# Fitting a nanobody to a helical surface of a DUF2489 protein

A surface that mixes hydrophobic and charged side chains sets a binder two chemical tasks: covering the greasy groups, and supplying partners for any polar groups it takes out of water. The target here, a DUF2489 domain-containing protein from *Leptonema illini*, offered such a surface, mostly on helices, to a nanobody. All structures and binding effects described here were computed, and none was measured.

Target sequence: MPLKSDLPPHEAQALARKRLVQTCHDMLDGRLTFLEGTIKICSLRFDLGIQERDPDIIVFVGIDSLTDYLPPGHTHHLWDSNALKRLQPEFEREEAWAREYGTPACENLIRRFSQETGESAGNSIS

Starting nanobody: DVQLQESGGGLVQAGGSLRLSCAASGSGFSFYIAGWWRQAPGKEREFVARIDSNGRKRLADSVKGRFTISIDSAENTLALQMNRLKPEDTAVYYCFAFDGERYWGQGTQVTVSS

A model of the two together, with the target as the first chain:
């Protein structure tokens, strides 16, 4: 059975932070919905080496908590198509809210962690 | 260990008004999101309204223009003002709050008679 990671702890943390920054970019740029991006951010949170109640991460814990009644996108092939169609207005309303509520936290997370990746000042405060 | 307590429910005739309040136990409690859900007998829980820490409010389409959600900063309570009540608004109303964990109140009955 393969190990979870053979990297030193600080290198594994840097990788998780790089994945976080990419996820935030995908969400802001529309390649990933905020509802699905929230799931990814929440899955990464214990690998980031930050406080449990980090003020930016907790935004996504809140989005996840309030929208967990909706089927995650990766499970949609398991659902009846008419049931998903009836939920579409709820998906649209929650996505719009999640984007408005979560955008500042995405921008903060990019700014906070992009310095370790060498990203330009155009993605963070120089 | 936060406990939420609703108040203000009761029986009202159609067209009437009620104001629900939700108080949290403990000092130092703060929340990022708070709001109201409701559940009519035999139906699934339904979103009613919420307010987030940026002050943004969202109300269900079925209650827009009739219900108002607010924070009473003097009493540190969440309020739901319900105007022009209809029999379809009859339900148990639950307060919720999120501070990193999600909390639910015990619920308060609202009954709107025709």
């Amino acid at each position: 059975m393969p190990l979870k990671s053979d990297l030193p702890p600080h290198e594994a943390q840097a990788l998780a932070r790089k994945r976080l920054v990419q996820t935030c970019h995908d969400m802001l740029d529309g390649r990933l919905t905020f509802l699905e991006g929230t799931i990814k951010i929440c899955s990464l949170r214990f690998d980031l080496g930050i406080q449990e109640r980090d003020p930016d991460i907790i935004v996504f814990v809140g989005i996840d908590s309030l929208t967990d009644y909706l089927p995650p996108g990766h499970t949609h092939h398991l659902w009846d198509s008419n049931a998903l169609k009836r939920l579409q207005p709820e998906f649209e309303r929650e996505e719009a809210w999640a984007r408005e509520y979560g955008t500042p936290a995405c921008e903060n997370l990019i700014r906070r962690f992009s310095q370790e990746t060498g990203e330009s000042a155009g993605n963070s405060i120089s | 260990d936060v406990q939420l307590q609703e108040s203000g429910g009761g029986l009202v005739q159609a067209g009437g008004s009620l104001r629900l309040s939700c108080a949290a136990s403990g000092s130092g409690f703060s929340f990022y999101i708070a709001g109201w859900w409701r559940q009519a007998p035999g139906k699934e829980r339904e979103f009613v309204a919420r307010i987030d820490s940026n002050g943004r409010k969202r109300l269900a389409d079925s209650v827009k223009g009739r219900f108002t959600i607010s924070i009473d900063s003097a009493e540190n309570t969440l309020a739901l003002q319900m105007n022009r009540l209809k029999p379809e608004d009859t339900a148990v109303y639950y307060c919720f709050a999120f501070d990193g964990e999600r909390y639910w109140g015990q619920g308060t009955q609202v009954t709107v008679s025709s």

Numbering runs sequentially along each chain, without an antibody numbering scheme. At the start, the binder's CDR1 and CDR3 loops covered the target's helical stretch from Ile58 to Leu66, while CDR2 faced the stretch from Arg93 to Tyr101. Every swap was made in the binder, and each design was compared with the parent sequence, meaning the best one so far.

## 1. S53D

Ser53, in the binder's CDR2, only grazed the target's Tyr101. With aspartate there, the design ranked about level with the parent sequence and was not kept. Asp53 formed a hydrogen bond to Tyr101, and the binder's Arg102 gained one to the target's Ser65. The cost of partly removing a carboxylate from water may have cancelled these gains.

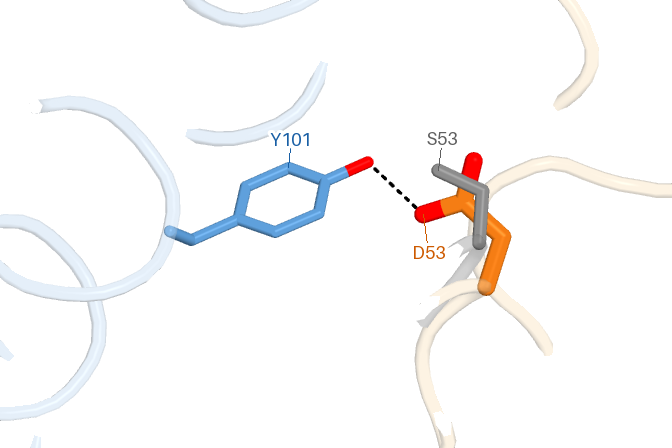
S53D beside the target's Tyr101, with the old side chain gray, the new one orange and target residues blue. The close-ups each come from a single predicted structure, whose polar contacts are dashed; only those that persist from model to model count as bonds in the text.

## 2. Y32N + R56N + F98W

In the binder, Tyr32 of CDR1 rested on the target's Ile58, and Arg56 of CDR2 formed a salt bridge with its Glu100. Phe98 of CDR3 covered the target's Ile58, Val61, Gly62 and Ser65. The combination ranked higher and became the parent sequence.

Asn32 made no lasting contact, Asn56 touched Glu100 without a salt bridge, and Trp98 covered the same patch as phenylalanine. The binder's Ser53 and Asn54 engaged the target's Tyr101, while its Asp61 lost a salt bridge to the target's Arg93. The larger ring plausibly filled the space over Gly62 better, but this design alone could not apportion credit.

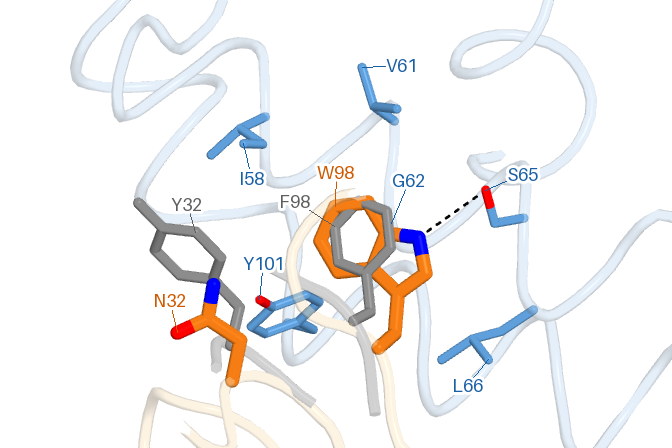
F98W and Y32N with the target's Ile58, Val61, Gly62, Ser65, Leu66 and Tyr101.

## 3. N54G

The binder's Asn54, in CDR2, lay against the target's Tyr101. The glycine variant was expected to be a weaker binder. Gly54 had no persistent contact, and the binder also lost Ser53's hydrogen bond to Tyr101 and Arg58's salt bridge to the target's Glu100. Removing the side chain probably both uncovered the tyrosine and loosened the loop.

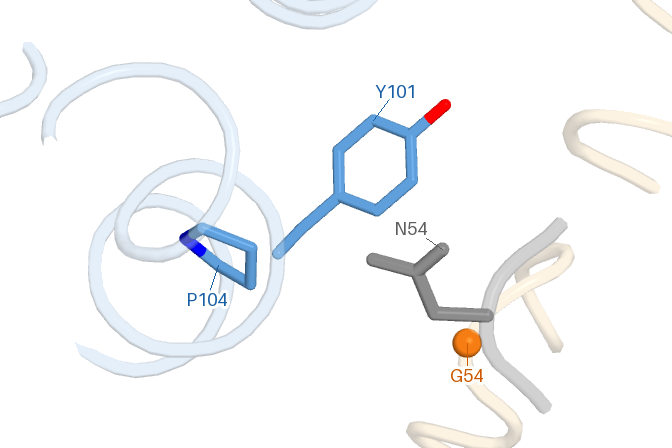
N54G near the target's Tyr101 and Pro104.

## 4. W98F

This swap restored phenylalanine where the binder's Trp98 covered the target's Ile58, Val61, Gly62 and Ser65. The design ranked lower. Phe98 reached the same residues and the binder's Asp61 regained its salt bridge, but Phe47 left the target's Arg93 and Ser53 lost its bond to the target's Tyr101. Tested alone, then, tryptophan was preferred, probably because its broader ring covered the helix more fully.

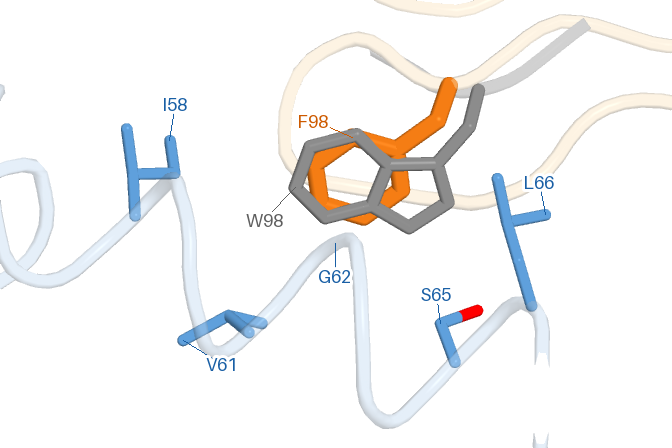
W98F against the target's Ile58, Val61, Gly62, Ser65 and Leu66.

## 5. G100E

Gly100, in the binder's CDR3, just brushed Arg53 in a target loop. Glutamate at this position gave a lower-ranking design, even though it lay against Arg53 and formed a salt bridge. The contacts did not explain the result. Perhaps the loop needed a backbone shape easier for glycine, and an exposed ion pair could not repay that cost.

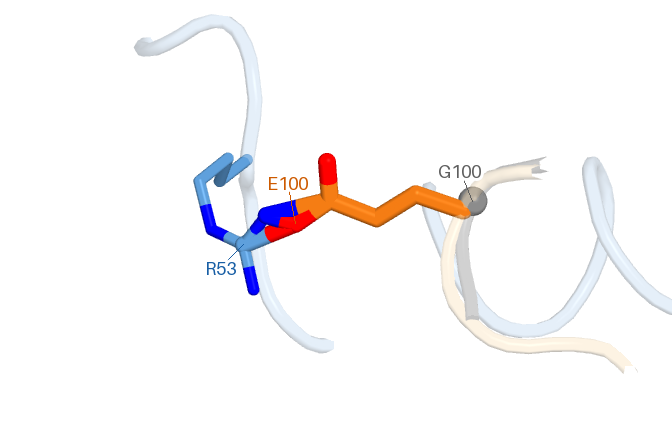
G100E beside the target's Arg53.

## 6. R50K + N54F + N56D

All three positions lay in CDR2. Arg50 paired with the target's Glu94 and leaned on its Trp97, while Asn54 and Asn56 touched the target's Tyr101 and Glu100, respectively. This design was expected to be a far weaker binder, and no reliable binding arrangement emerged. Lysine lacks arginine's flat guanidinium group, phenylalanine adds bulk, and aspartate could repel Glu100, but these possible causes could not be separated.

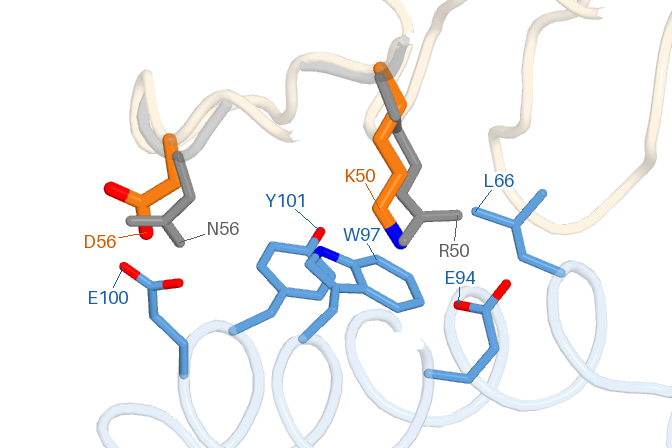
R50K and N56D, laid onto the earlier design's pose, with the target's Leu66, Glu94, Trp97, Glu100 and Tyr101.

## 7. D52W

Asp52, in the binder's CDR2, hydrogen-bonded to the target's Trp97 and touched both that ring and Tyr101. With tryptophan in its place, the design ranked far lower and could not be placed on the target with confidence. The swap removed a likely acceptor for the indole NH of Trp97 and probably crowded the site. Aromatic neighbors do not guarantee room for another ring.

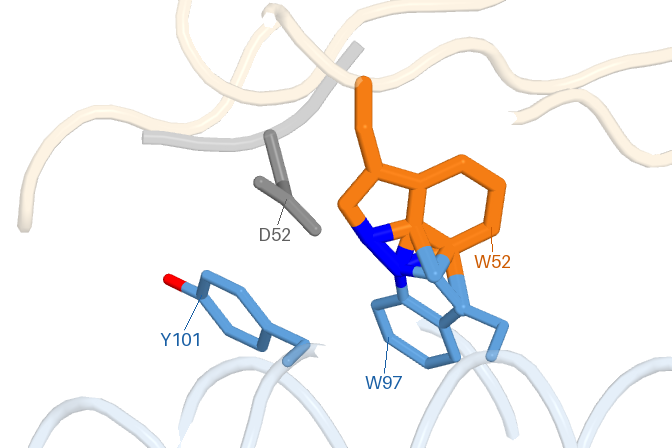
D52W with the target's Trp97 and Tyr101.

## 8. R50G + S53V + N54A

In the parent sequence, Arg50 engaged the target's Glu94 and Trp97, while Ser53 hydrogen-bonded to its Tyr101 and Asn54 rested against that ring. The variant fell far lower in rank, with no trustworthy model of the complex. Stripping so much polar chemistry from CDR2 probably undid its hold on this helix, though no single swap could be blamed.

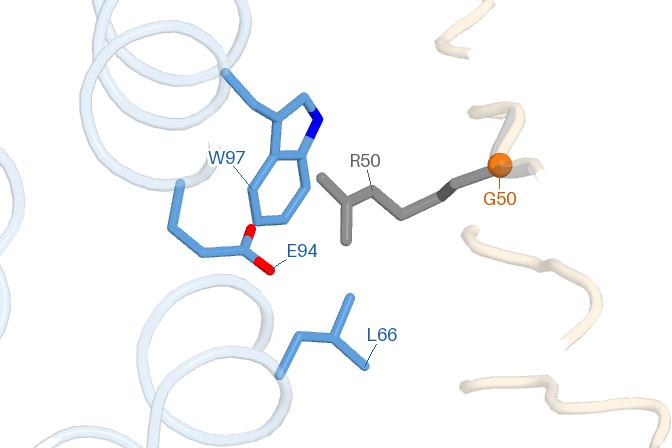
R50G, laid onto the earlier design's pose, with the target's Leu66, Glu94 and Trp97.

## 9. S53T

Threonine added a methyl group to the binder's Ser53, a hydrogen-bond partner of the target's Tyr101. A weaker binder was expected. Thr53 only skimmed the tyrosine, the binder's Asn54 lost contact with it, and Ile33 left the target's Gly62. The binder's Arg58 gained salt bridges to the target's Glu90 and Glu94 but also approached the like charge of Arg93. Since aspartate had been tolerated, branching next to the backbone was the likely problem.

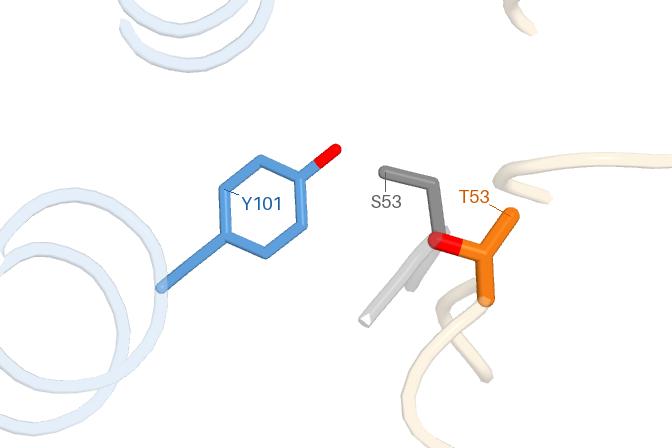
S53T beside the target's Tyr101.

## 10. R102K

Arg102, in the binder's CDR3, touched the target's Ser65 and formed a salt bridge with its Asp68. The lysine design ranked higher and was carried forward as the parent sequence. Lys102 kept both interactions and added a hydrogen bond to the backbone of Ser65, while the binder's Asn32 gained one to the target's Tyr101. The compact ammonium group may have fitted more easily between the carboxylate and the backbone carbonyl.

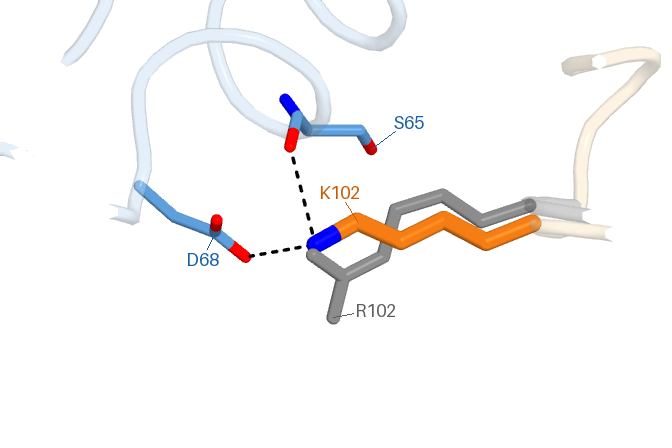
R102K with the target's Ser65 and Asp68.

## 11. N54Q + N56R + W98F

The binder's Asn54 and Asn56 touched the target's Tyr101 and Glu100. Its Trp98 now spanned the target's patch from Ile58 to Leu66 and hydrogen-bonded to Ser65. Together, the swaps gave what was expected to be a much weaker binder.

Gln54 lost its hold on the target, Arg56 touched Glu100 without a salt bridge, and Phe98 neither reached Leu66 nor bonded to Ser65. Losing the indole probably contributed, in line with design 4, but the shares of the CDR2 swaps remained unknown.

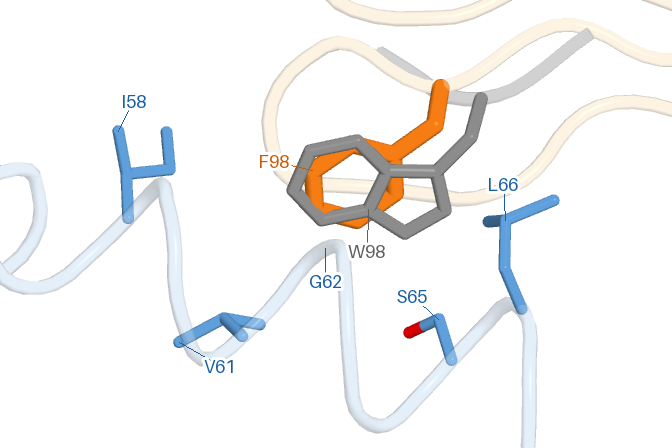
W98F over the target's Ile58, Val61, Gly62, Ser65 and Leu66.

## 12. S53T

The binder's Ser53, still hydrogen-bonded to the target's Tyr101, was exchanged for threonine in the Lys102 background. This design also ranked lower. Thr53 hardly reached Tyr101, the binder's Asn32 lost its bond to that residue, and Ile33 left the target's Gly62 and Trp97. The repeated result suggested that the extra methyl group disturbed the seating of CDR1 as well.

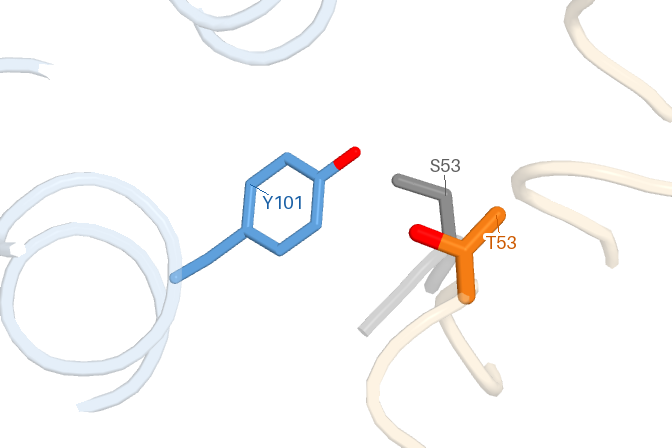
S53T next to the target's Tyr101.

## 13. I33F

Ile33, in the binder's CDR1, spanned both target helices, touching Gly62, Leu66, Trp97 and Tyr101. Phenylalanine was expected to make a weaker binder. It kept these contacts except the one with Gly62, while the binder's Asn32 and Asn56 lost theirs with the target's Tyr101 and Glu100. The rigid ring probably fitted between the helices less well than a compact aliphatic group.

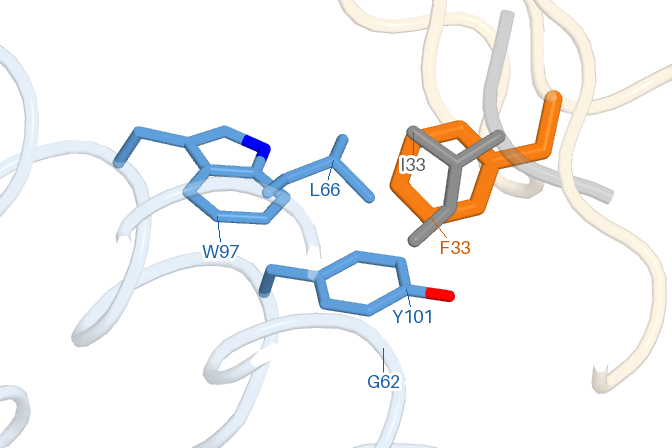
I33F among the target's Gly62, Leu66, Trp97 and Tyr101.

## 14. G28I

Gly28, in the binder's CDR1, had no regular contact with the target. The isoleucine design ranked higher and became the parent sequence. Ile28 also stayed off the target. The binder's Asn54 gained a hydrogen bond to the backbone of the target's Tyr101, while other contacts lapsed, including Asp52's packing against the target's Trp97. These shifts offered no clear explanation, although replacing glycine may have steadied the loop.

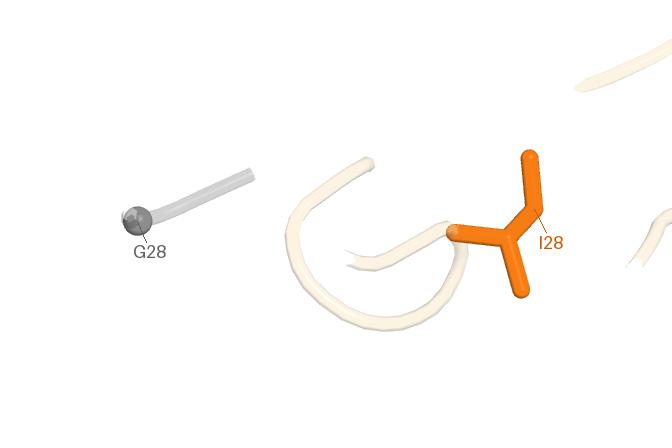
G28I, with the old binder laid onto the new pose and no target residue close enough to draw.

## 15. F29S + A34V + F96L

The binder's Phe29 and Ala34, in CDR1, made no sustained target contact, whereas Phe96 of CDR3 rested on the target's Leu66. The resulting design was expected to be a stronger binder, and all three swaps were kept.

Ser29 and Val34 remained off the target, and Leu96 only grazed Leu66. The binder's Trp98 now lay against Leu66 and Asp52 again packed against the target's Trp97, although Asn54 lost its backbone hydrogen bond. The loops may have settled more snugly, but no swap was tested separately.

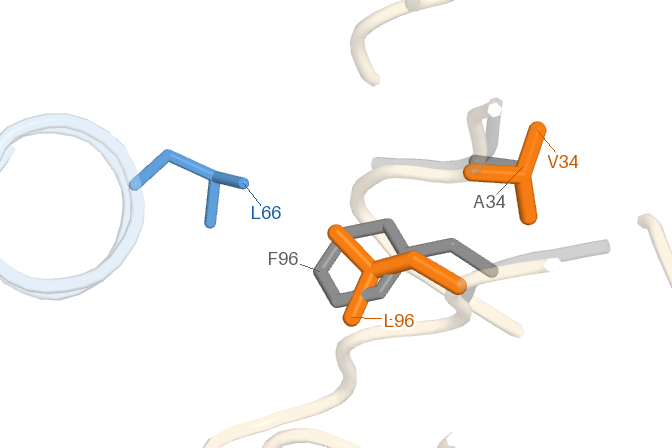
F96L and A34V with the target's Leu66.

## 16. R50N

The binder's Arg50 formed a salt bridge with the target's Glu94 and lay against its Trp97. Asparagine left the design ranking lower. Asn50 made only glancing contact with the target's Leu66 and Trp97, and the binder's Asp52 and Trp98 lost their packing against Trp97 and Leu66, respectively. A short, neutral side chain apparently could replace neither arginine's reach nor its charge.

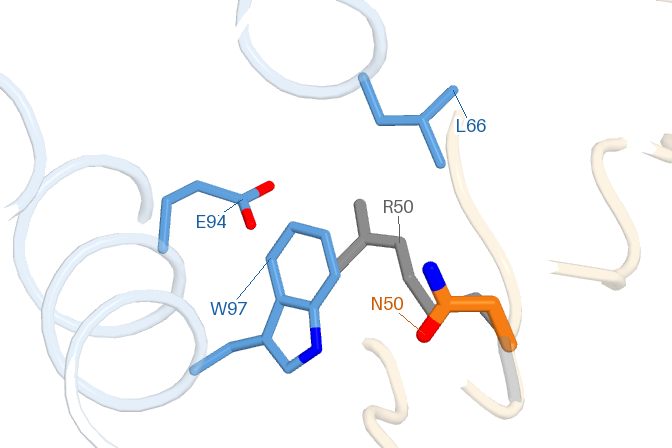
R50N with the target's Leu66, Glu94 and Trp97.

## What this target wants from a binder

Design 15 was the best overall, carrying G28I + F29S + Y32N + A34V + R56N + F96L + F98W + R102K. It ranked far higher than the starting nanobody, and its interface was predicted with confidence.

Final nanobody: DVQLQESGGGLVQAGGSLRLSCAASGSISSFNIVGWWRQAPGKEREFVARIDSNGNKRLADSVKGRFTISIDSAENTLALQMNRLKPEDTAVYYCLAWDGEKYWGQGTQVTVSS

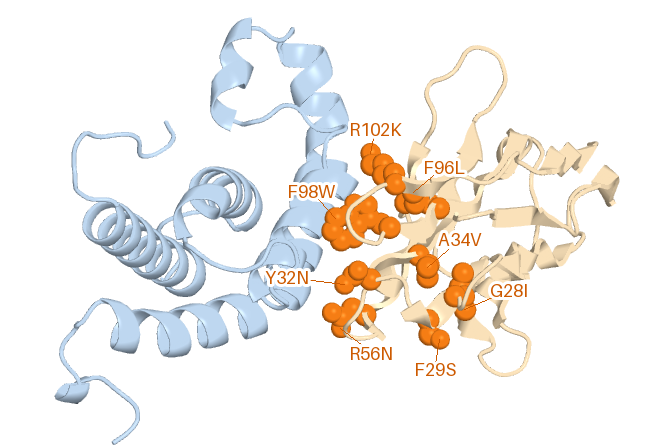
The final complex, with the target pale blue, the binder pale orange and side chains that differ from the start as orange spheres.

On the target's Ile58 to Leu66 patch, the predictions favored tryptophan at binder position 98, offering a broad ring and a hydrogen bond to Ser65. They also favored compact isoleucine at 33, between the helices, and lysine at 102, beside the target's Ser65 and Asp68.

Around the target's Glu94, Trp97 and Tyr101, they favored a polar CDR2: a long cation at 50, a small hydrogen-bond acceptor at 52, serine at 53 and asparagine at 54. Away from the target, isoleucine was preferred to glycine at 28.

The predictions argued against aromatic bulk at binder positions 33 and 52, threonine at 53, shortening 50 or 54, shrinking the ring at 98, and glutamate at 100. A new salt bridge or hydrogen bond was not enough on its own to raise a design's rank.